Side-chain swaps in an antibody Fv against a bacterial SnoaL-like domain-containing protein

Target sequence: MTLSRATMDRIMDEHFAFEMRDDVEGVLATLAEDVEHDIVGAPTGATEGREAARGFYEALFSDLADGRVTTIRRLYGDDFLIDESQWSGRAPGRPFGIAGGNRPLSFRLLHVVQFRPNGAIARENVWIDLAAIQQQLALG

Starting Fv: VH: QVQLVQSGAEVKKPGASVKVSCKAFGYAFVYFDIHWVRQAPGQGLEWVGWINPQWLLTRYAQKFQGRVTMTRDTSISTAYMELSRLRSDDTAVYYCARLRSKTTGKLDSWGQGTMVTVSS VL: DIQMTQSPSSVSASVGDRVTIACQASQYIDNAVNWYQQRPGKAPQLLIYAASKLHSGVPSRFSGSGSGTDFTLTINSLQPEDFATYYCQQYYNDPLTFGGGTKLEIK

Predicted complex (target, then binder):
């Protein structure tokens, strides 16, 4: 069965909603068991499976707080979407390896998300505006 | 289950180096800092430093600057602490511990400890 | 560095007693204190985090309180397995620092 754009939107919105609540188990439930999780630029490269994703999200939620994601636009293919969005909140930890100092932080990011026919996210590929993050967090 | 397994006891002479390993099981190793804490016989806990395996970021306590190096091998989920120019007062049990969350600072899983004895 | 001063350095008590251990920070640290138990010959084990929250699996006879600079760990109705050394630890700033420890001995 081919997923509709509306179904892809519902799944992606649910995934983001779990992220905004720091709900690790909720986020993992939207992912395929063997999900490819690919944060571009991370020294580890793409990872495979929910347990790697669990570790990523647990660390992410300790690094960032009070997050809000606002979708700017989406583009669609047959089994994927691209979500362009803005994240804003605070950085109490070391987001993406950069000391946050509990400072306000806002940056643009891009998700390329591929779905299995049953709606599980098979691949989540994320591109972040790391330069903007570095600039905002350069001062203590 | 989360587990940290450390290398075995070491006996060293003054001036030598020691490298202690800490292998992680049951969690995604790269995403969590590993802290090293030592305890001299009959004494309290002393923080040595931490490493973040993903970004290869480190921080060392001032008294160990220049003598300690923390590294890791992500392919085998293992962290290392190397201490050089050993002195008799470096005799201690060296623990690795996982930092579960930067916002709660909790070291929720500890290795069994590695006794390092420095004697002539 | 933030210094953590722990008192008493040791205490003798009997099974069933209530024991209170104090920890004082050299500066304001909000609730950024954790408590650890270390049994002889074993690695430390987390008991309390964020000054007052019990770690998973820790018996309810353990409790923590305090904020700012003064913190306490309370053990109600001591059990034989509670005779150990207890450490507070701050995480407000790097480096993480520990109190000097309180050894709880059987009377």
């Amino acid at each position: 069965m081919t997923l509709s754009r509306a179904t892809m939107d519902r799944i992606m919105d649910e995934h983001f909603a779990f992220e905004m609540r720091d709900d690790v188990e909720g986020v993992l439930a939207t992912l395929a068991e063997d999900v490819e999780h690919d944060i571009v630029g991370a020294p580890t490269g793409a990872t495979e499976g929910r347990e790697a994703a669990r570790g990523f999200y647990e660390a992410l939620f300790s690094d960032l707080a009070d997050g809000r994601v606002t979708t700017i636009r989406r583009l669609y293919g047959d089994d994927f979407l691209i979500d362009e969005s803005q994240w804003s909140g605070r950085a109490p930890g070391r987001p993406f390896g950069i000391a946050g100092g509990n400072r306000p932080l806002s940056f643009r990011l891009l998700h390329v998300v591929q779905f299995r026919p049953n709606g599980a996210i098979a691949r989540e590929n994320v591109w972040i505006d790391l330069a903007a993050i570095q600039q905002q967090l350069a001062l203590g | 289950q989360v587990q940290l397994v450390q290398s075995g006891a070491e006996v060293k002479k003054p001036g030598a180096s020691v490298k202690v390993s800490c292998k992680a099981f049951g969690y995604a190793f790269v995403y969590f800092d590993i802290h090293w804490v030592r305890q001299a016989p009959g004494q309290g806990l002393e923080w040595v430093g931490w490493i973040n395996p993903q970004w290869l970021l480190t921080r060392y306590a001032q008294k160990f600057q220049g003598r300690v190096t923390m590294t890791r091998d992500t392919s085998i989920s293992t962290a290392y602490m190397e201490l050089s120019r050993l002195r008799s007062d470096d005799t201690a049990v060296y623990y690795c511990a996982r930092l579960r969350s930067k916002t709660t600072g909790k070291l929720d899983s500890w290795g069994q400890g590695t006794m390092v004895t420095v004697s002539s | 560095d933030i210094q953590m001063t722990q008192s008493p350095s040791s205490v003798s008590a009997s099974v069933g007693d209530r024991v209170t251990i104090a920890c004082q920070a050299s500066q304001y640290i909000d609730n950024a204190v954790n408590w650890y138990q270390q049994r002889p010959g074993k690695a430390p084990q987390l008991l309390i985090y964020a000054a007052s929250k019990l770690h998973s699996g820790v018996p309810s006879r353990f409790s923590g309180s305090g904020s700012g600079t003064d913190f306490t760990l309370t053990i109600n109705s001591l059990q034989p397995e509670d005779f150990a050394t207890y450490y507070c630890q701050q995480y407000y700033n790097d480096p993480l620092t520990f109190g000097g420890g309180t050894k709880l001995e059987i009377k």

The site on this SnoaL-like protein combined a helical face, running from E51 to D63, with loops at G41 to T47 and P92 to G97. Target residues carry no prefix, while H: and L: mark the binder's heavy and light chains, each numbered sequentially. All structures and outcomes were computed, and none was confirmed by experiment.

At the start, CDR-H1 lay mainly against the helix, CDR-H2 met the loops, and CDR-H3 reached both. Each step made one swap in the incumbent, the best design up to that point.

Due to H:Y31V in CDR-H1, the predicted interaction was severely undermined. The tyrosine had rested on A52, G55 and F56, and with valine the binder could not be placed reliably. Glycine leaves an open patch on a helix, which a broad ring can probably cover far better than a short, branched side chain. Tyrosine stayed.

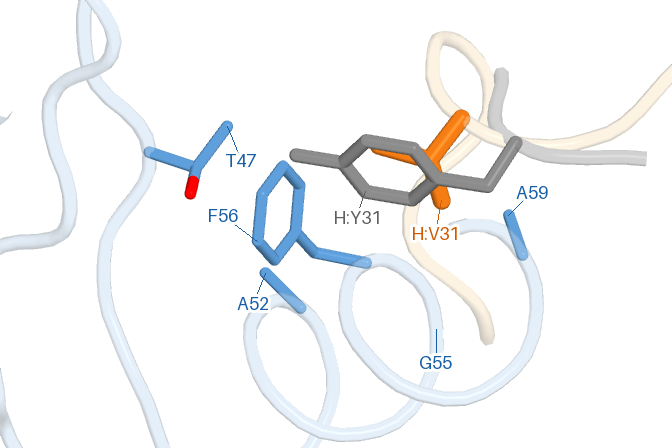
H:Y31V is shown with the old side chain in gray, the new one in orange, and target residues T47, A52, G55, F56 and A59 in blue. The close-ups each come from a single predicted structure, whose polar contacts are dashed; the discussion ignores those that don't recur across predictions.

With H:W50Q applied in CDR-H2, modelled binding was greatly reduced, and the swap was dropped. The tryptophan had lain against R94, whereas the glutamine variant had no dependable binding position. An indole offers arginine a wide, electron-rich face that a small amide presumably could not replace.

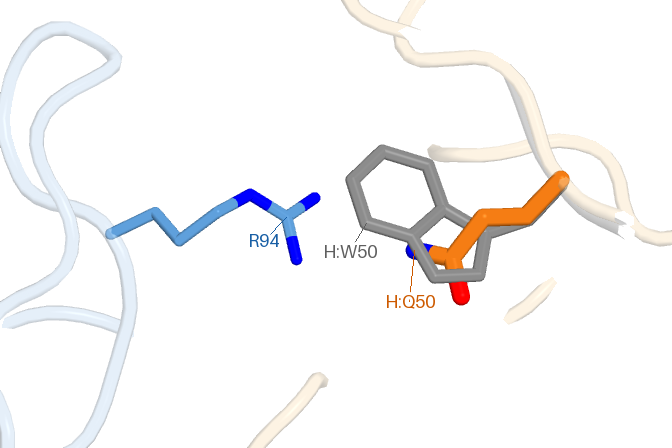
H:W50Q is shown beside target R94, with the variant laid onto the earlier design's pose.

Introducing H:N52D in CDR-H2 brought an improvement in predicted binding, and this variant became the incumbent. Asparagine had only grazed R94, but aspartate, nearly identical in size, settled against it and formed a salt bridge. A negative charge joining H:D33 at this arginine was the likely benefit. Elsewhere, H:K102 gained a backbone hydrogen bond to S62, while H:T103 lost its contact with that serine.

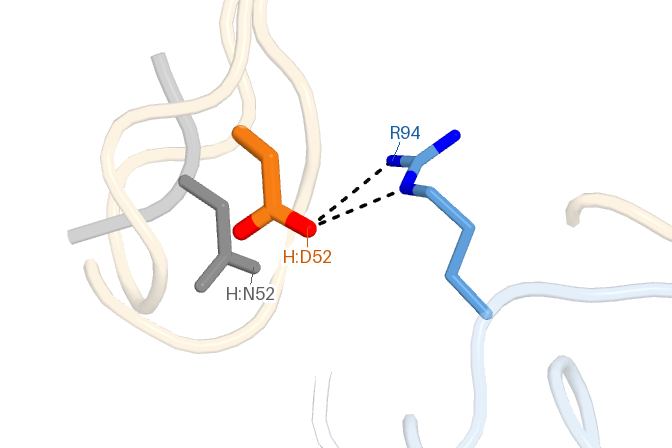
H:N52D is shown with target R94.

After H:T103A in CDR-H3, the binder showed rough parity in computed affinity with the incumbent, which was retained. Threonine had leaned on P92; alanine only brushed S62, and H:K102 picked up packing against D63. The threonine's contact seemed either minor or easily offset.

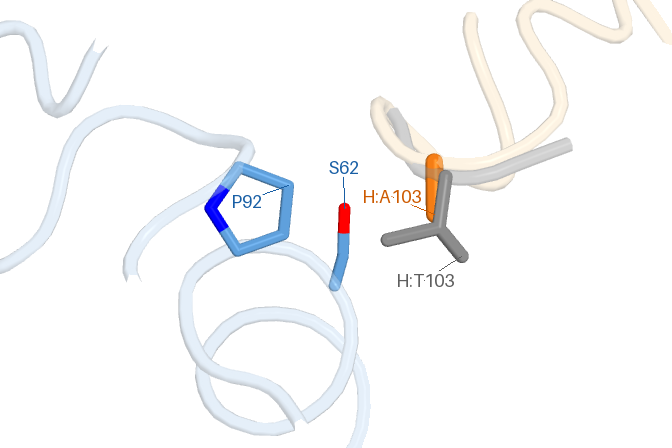
H:T103A is shown with target S62 and P92.

After H:D52Y, the predicted affinity for the target was much lower, so aspartate stayed. The salt bridge to R94 vanished, and the ring merely skimmed A59, D63 and R94. Although H:W55 gained contact with A42, H:Q54 lost its packing on P43, H:R100 its packing on E58, and H:K102 its hydrogen bond to S62. Lost charge and added bulk probably both contributed.

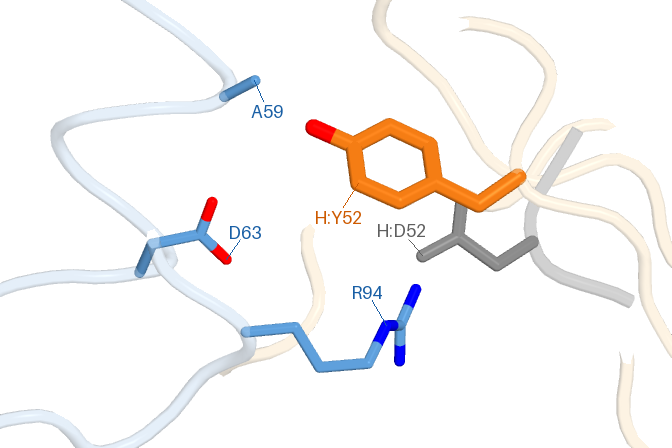
H:D52Y is shown with target A59, D63 and R94.

The short version for H:Y31H was worse expected binding, and tyrosine again stayed. In the incumbent it touched T44, G55, F56 and A59. Histidine kept the helix contacts but lost T44 in the loop. Together with the valine result, this suggested that a smaller ring did only part of the job.

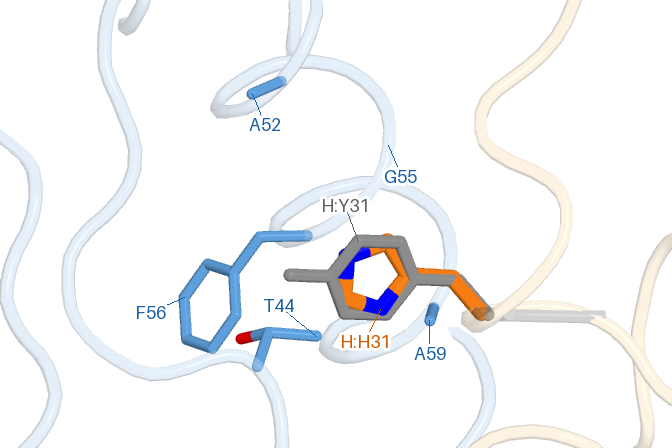
H:Y31H is shown with target T44, A52, G55, F56 and A59.

Due to H:V30L in CDR-H1, the modelled interaction was weakened, and valine was kept. Leucine pressed against T44, which valine had scarcely reached in the incumbent, but H:R100 lost its packing against E58. Filling space at one spot may have shifted the fit at another.

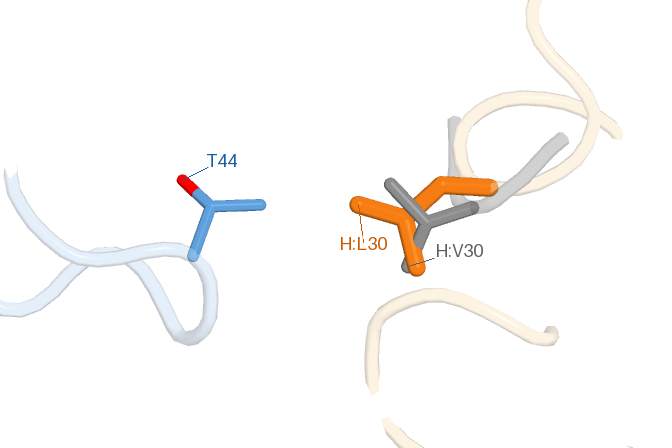
H:V30L is shown with target T44.

With H:R100Y applied in CDR-H3, predicted binding was enhanced, and the swap was carried forward. Arginine had both lain against E58 and formed a salt bridge with it. Tyrosine kept only the packing, and H:D52 lost its packing against R94. The contacts did not explain the gain, although a stiffer side chain generally gives up less freedom on binding.

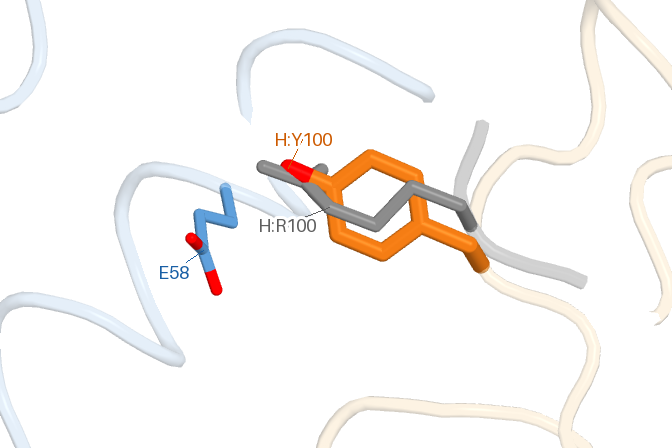
H:R100Y is shown with target E58.

Introducing H:K102R, also in CDR-H3, improved computed binding and gave a new incumbent. Like lysine, arginine formed a salt bridge with D63 and lay against R94 despite their like charges. The G93 contact and backbone hydrogen bond to S62 disappeared, while H:T103 gained a hydrogen bond to the S62 backbone. Flat guanidinium groups can stack on each other while pairing with an acid, which may have suited this spot.

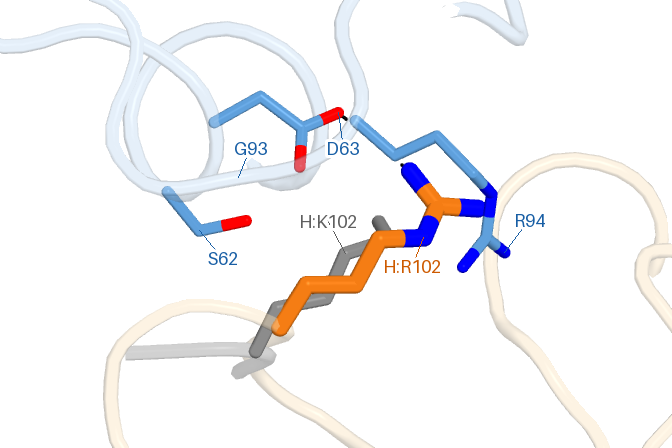
H:K102R is shown with target S62, D63, G93 and R94.

After H:A28V in CDR-H1, the binder showed a large loss in predicted affinity relative to the incumbent, and alanine remained. Alanine had lightly touched E51 and G55, and valine just as lightly touched E51 and A52. Elsewhere, H:V30 left T44 and H:T103 lost its hydrogen bond, while H:Y31 gained A59 and H:R102 gained G93 and a backbone hydrogen bond to S62. These scattered changes suggested that extra bulk beside the helix altered how the whole binder sat.

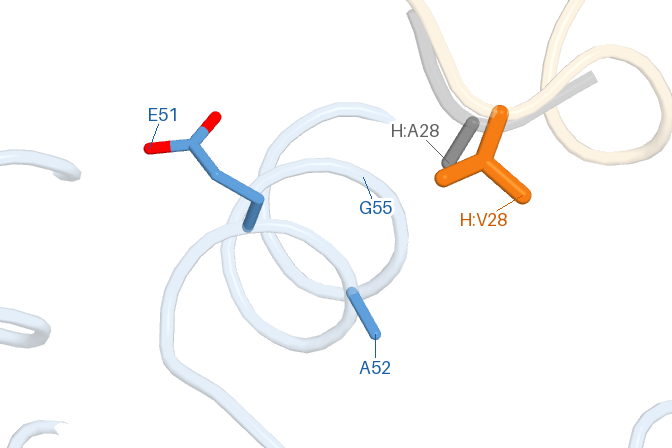
H:A28V is shown with target E51, A52 and G55.

After H:Y100K, the modelled affinity was about the same, so tyrosine stayed. Lysine traded the ring's packing against E58 for a salt bridge, and apparently either way of engaging the glutamate could serve. Why lysine matched tyrosine when arginine had not was unclear, though the comparisons were made in different backgrounds.

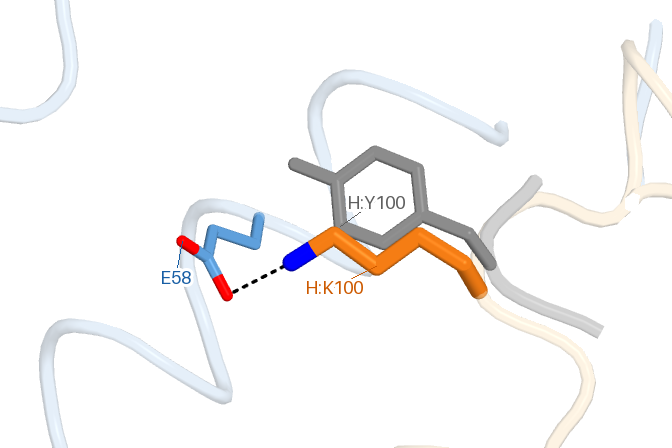
H:Y100K is shown with target E58.

For H:Y100L, the prediction in short was worse binding, and the swap was set aside. Leucine lost E58 and made only glancing contact with S62. Hydrophobicity alone thus seemed insufficient at a position where every other residue tried had reached E58.

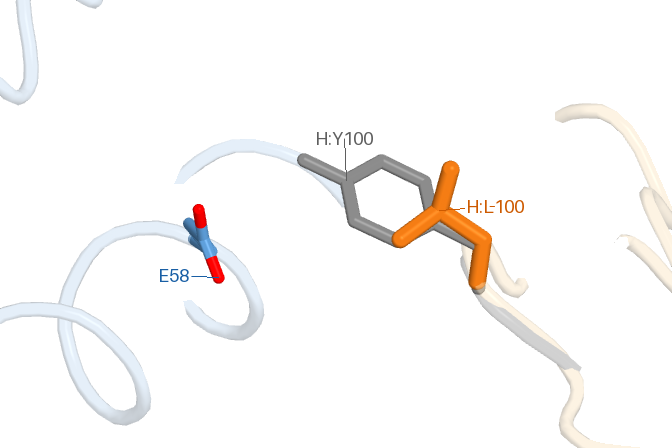
H:Y100L is shown with target E58.

When H:T103A was tried again, now alongside H:Y100 and H:R102, the predicted interaction was essentially undisturbed. Alanine kept the P92 contact but had no hydroxyl for the S62 backbone, and H:R102 gained contact with G93. The hydrogen bond may have been worth little more than one to water. Threonine was retained.

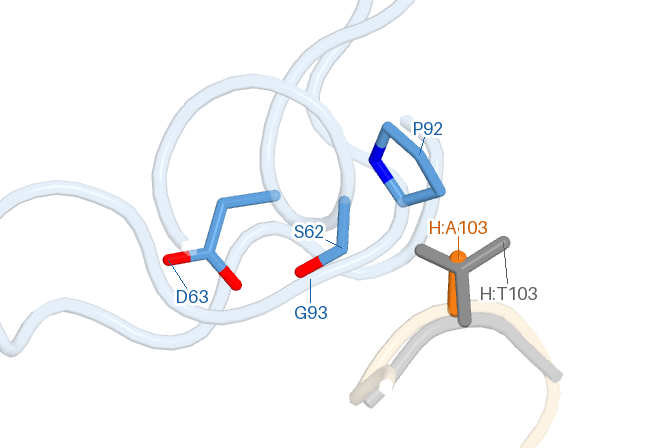
H:T103A is shown with target S62, D63, P92 and G93.

With L:K53N applied in CDR-L2, computed binding was maintained and the incumbent stood. Neither residue made a consistent contact with the target, which probably explains why removing the charge mattered so little.

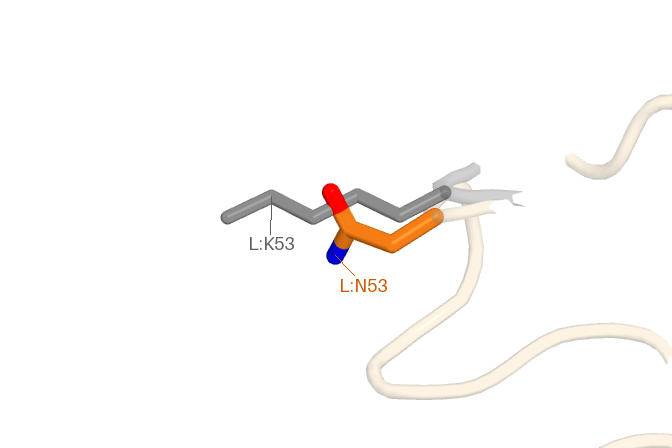
L:K53N is shown with no target residue close enough to be drawn.

Introducing H:L57K in CDR-H2 produced no real shift in expected binding, and leucine stayed. Leucine had rested on G97, whereas lysine donated a hydrogen bond to its backbone. An exposed glycine can accept either kind of partner, and here the two appeared comparable.

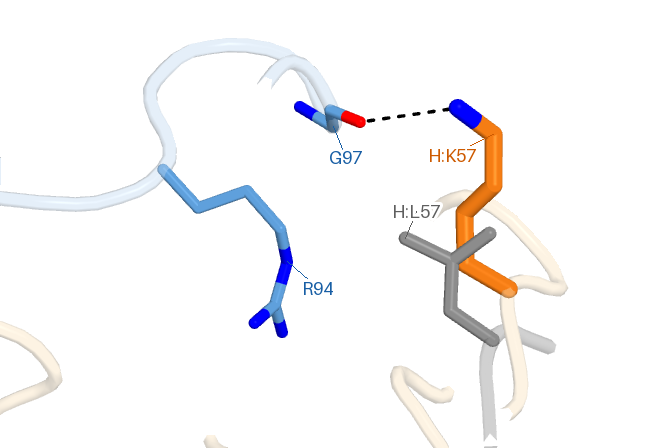
H:L57K is shown with target R94 and G97.

After H:S101L in CDR-H3, the binder was about level with the incumbent in predicted affinity, and serine was kept. Serine had hardly reached S62, while leucine lay against both E58 and S62, and H:W55 gained G41. However, H:F32 lost E58, and the H:T103 hydrogen bond moved from the backbone of S62 to its side chain. The gains and losses plausibly cancelled.

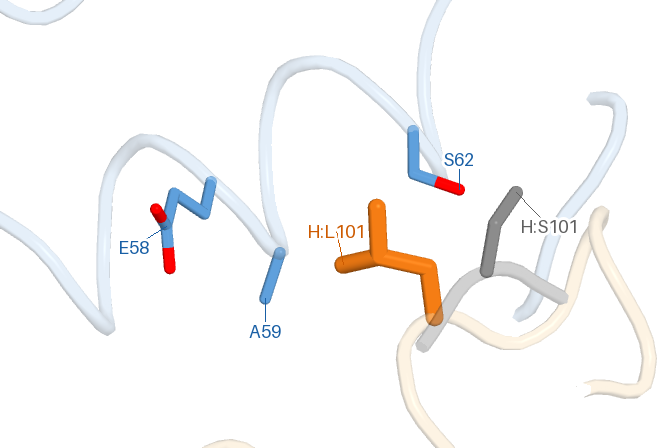
H:S101L is shown with target E58, A59 and S62.

The best design overall carried H:N52D/H:R100Y/H:K102R. Its predicted binding was far better than that of the starting Fv, and its interface was modelled with confidence.

Final Fv: VH: QVQLVQSGAEVKKPGASVKVSCKAFGYAFVYFDIHWVRQAPGQGLEWVGWIDPQWLLTRYAQKFQGRVTMTRDTSISTAYMELSRLRSDDTAVYYCARLYSRTTGKLDSWGQGTMVTVSS VL: DIQMTQSPSSVSASVGDRVTIACQASQYIDNAVNWYQQRPGKAPQLLIYAASKLHSGVPSRFSGSGSGTDFTLTINSLQPEDFATYYCQQYYNDPLTFGGGTKLEIK

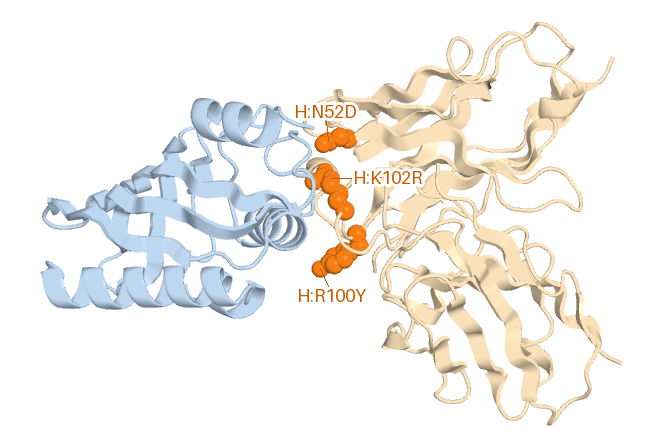
The whole final complex is shown with the target in pale blue, the binder in pale orange, and side chains that differ from the start as orange spheres.

Taken together, the predictions favored a heavy-chain interface that surrounded target R94 with an aromatic face at H:W50 and an acid at H:D52, alongside the untested H:D33. Along the helix, they favored a large ring at H:Y31, tyrosine or lysine at H:100 to engage E58, and arginine over lysine at H:102 to pair with D63. H:F32 on the helix and H:W55 across A42, P43, F96 and G97 also formed part of the interface, but neither was varied.

The swaps tried at H:57, H:101, H:103 and L:53 made little predicted difference. The changes to avoid, by these predictions, were shrinking the aromatics at H:31 and H:50, enlarging H:A28 or H:V30, replacing the acid at H:52 with a bulky ring, and giving H:100 a side chain that missed E58.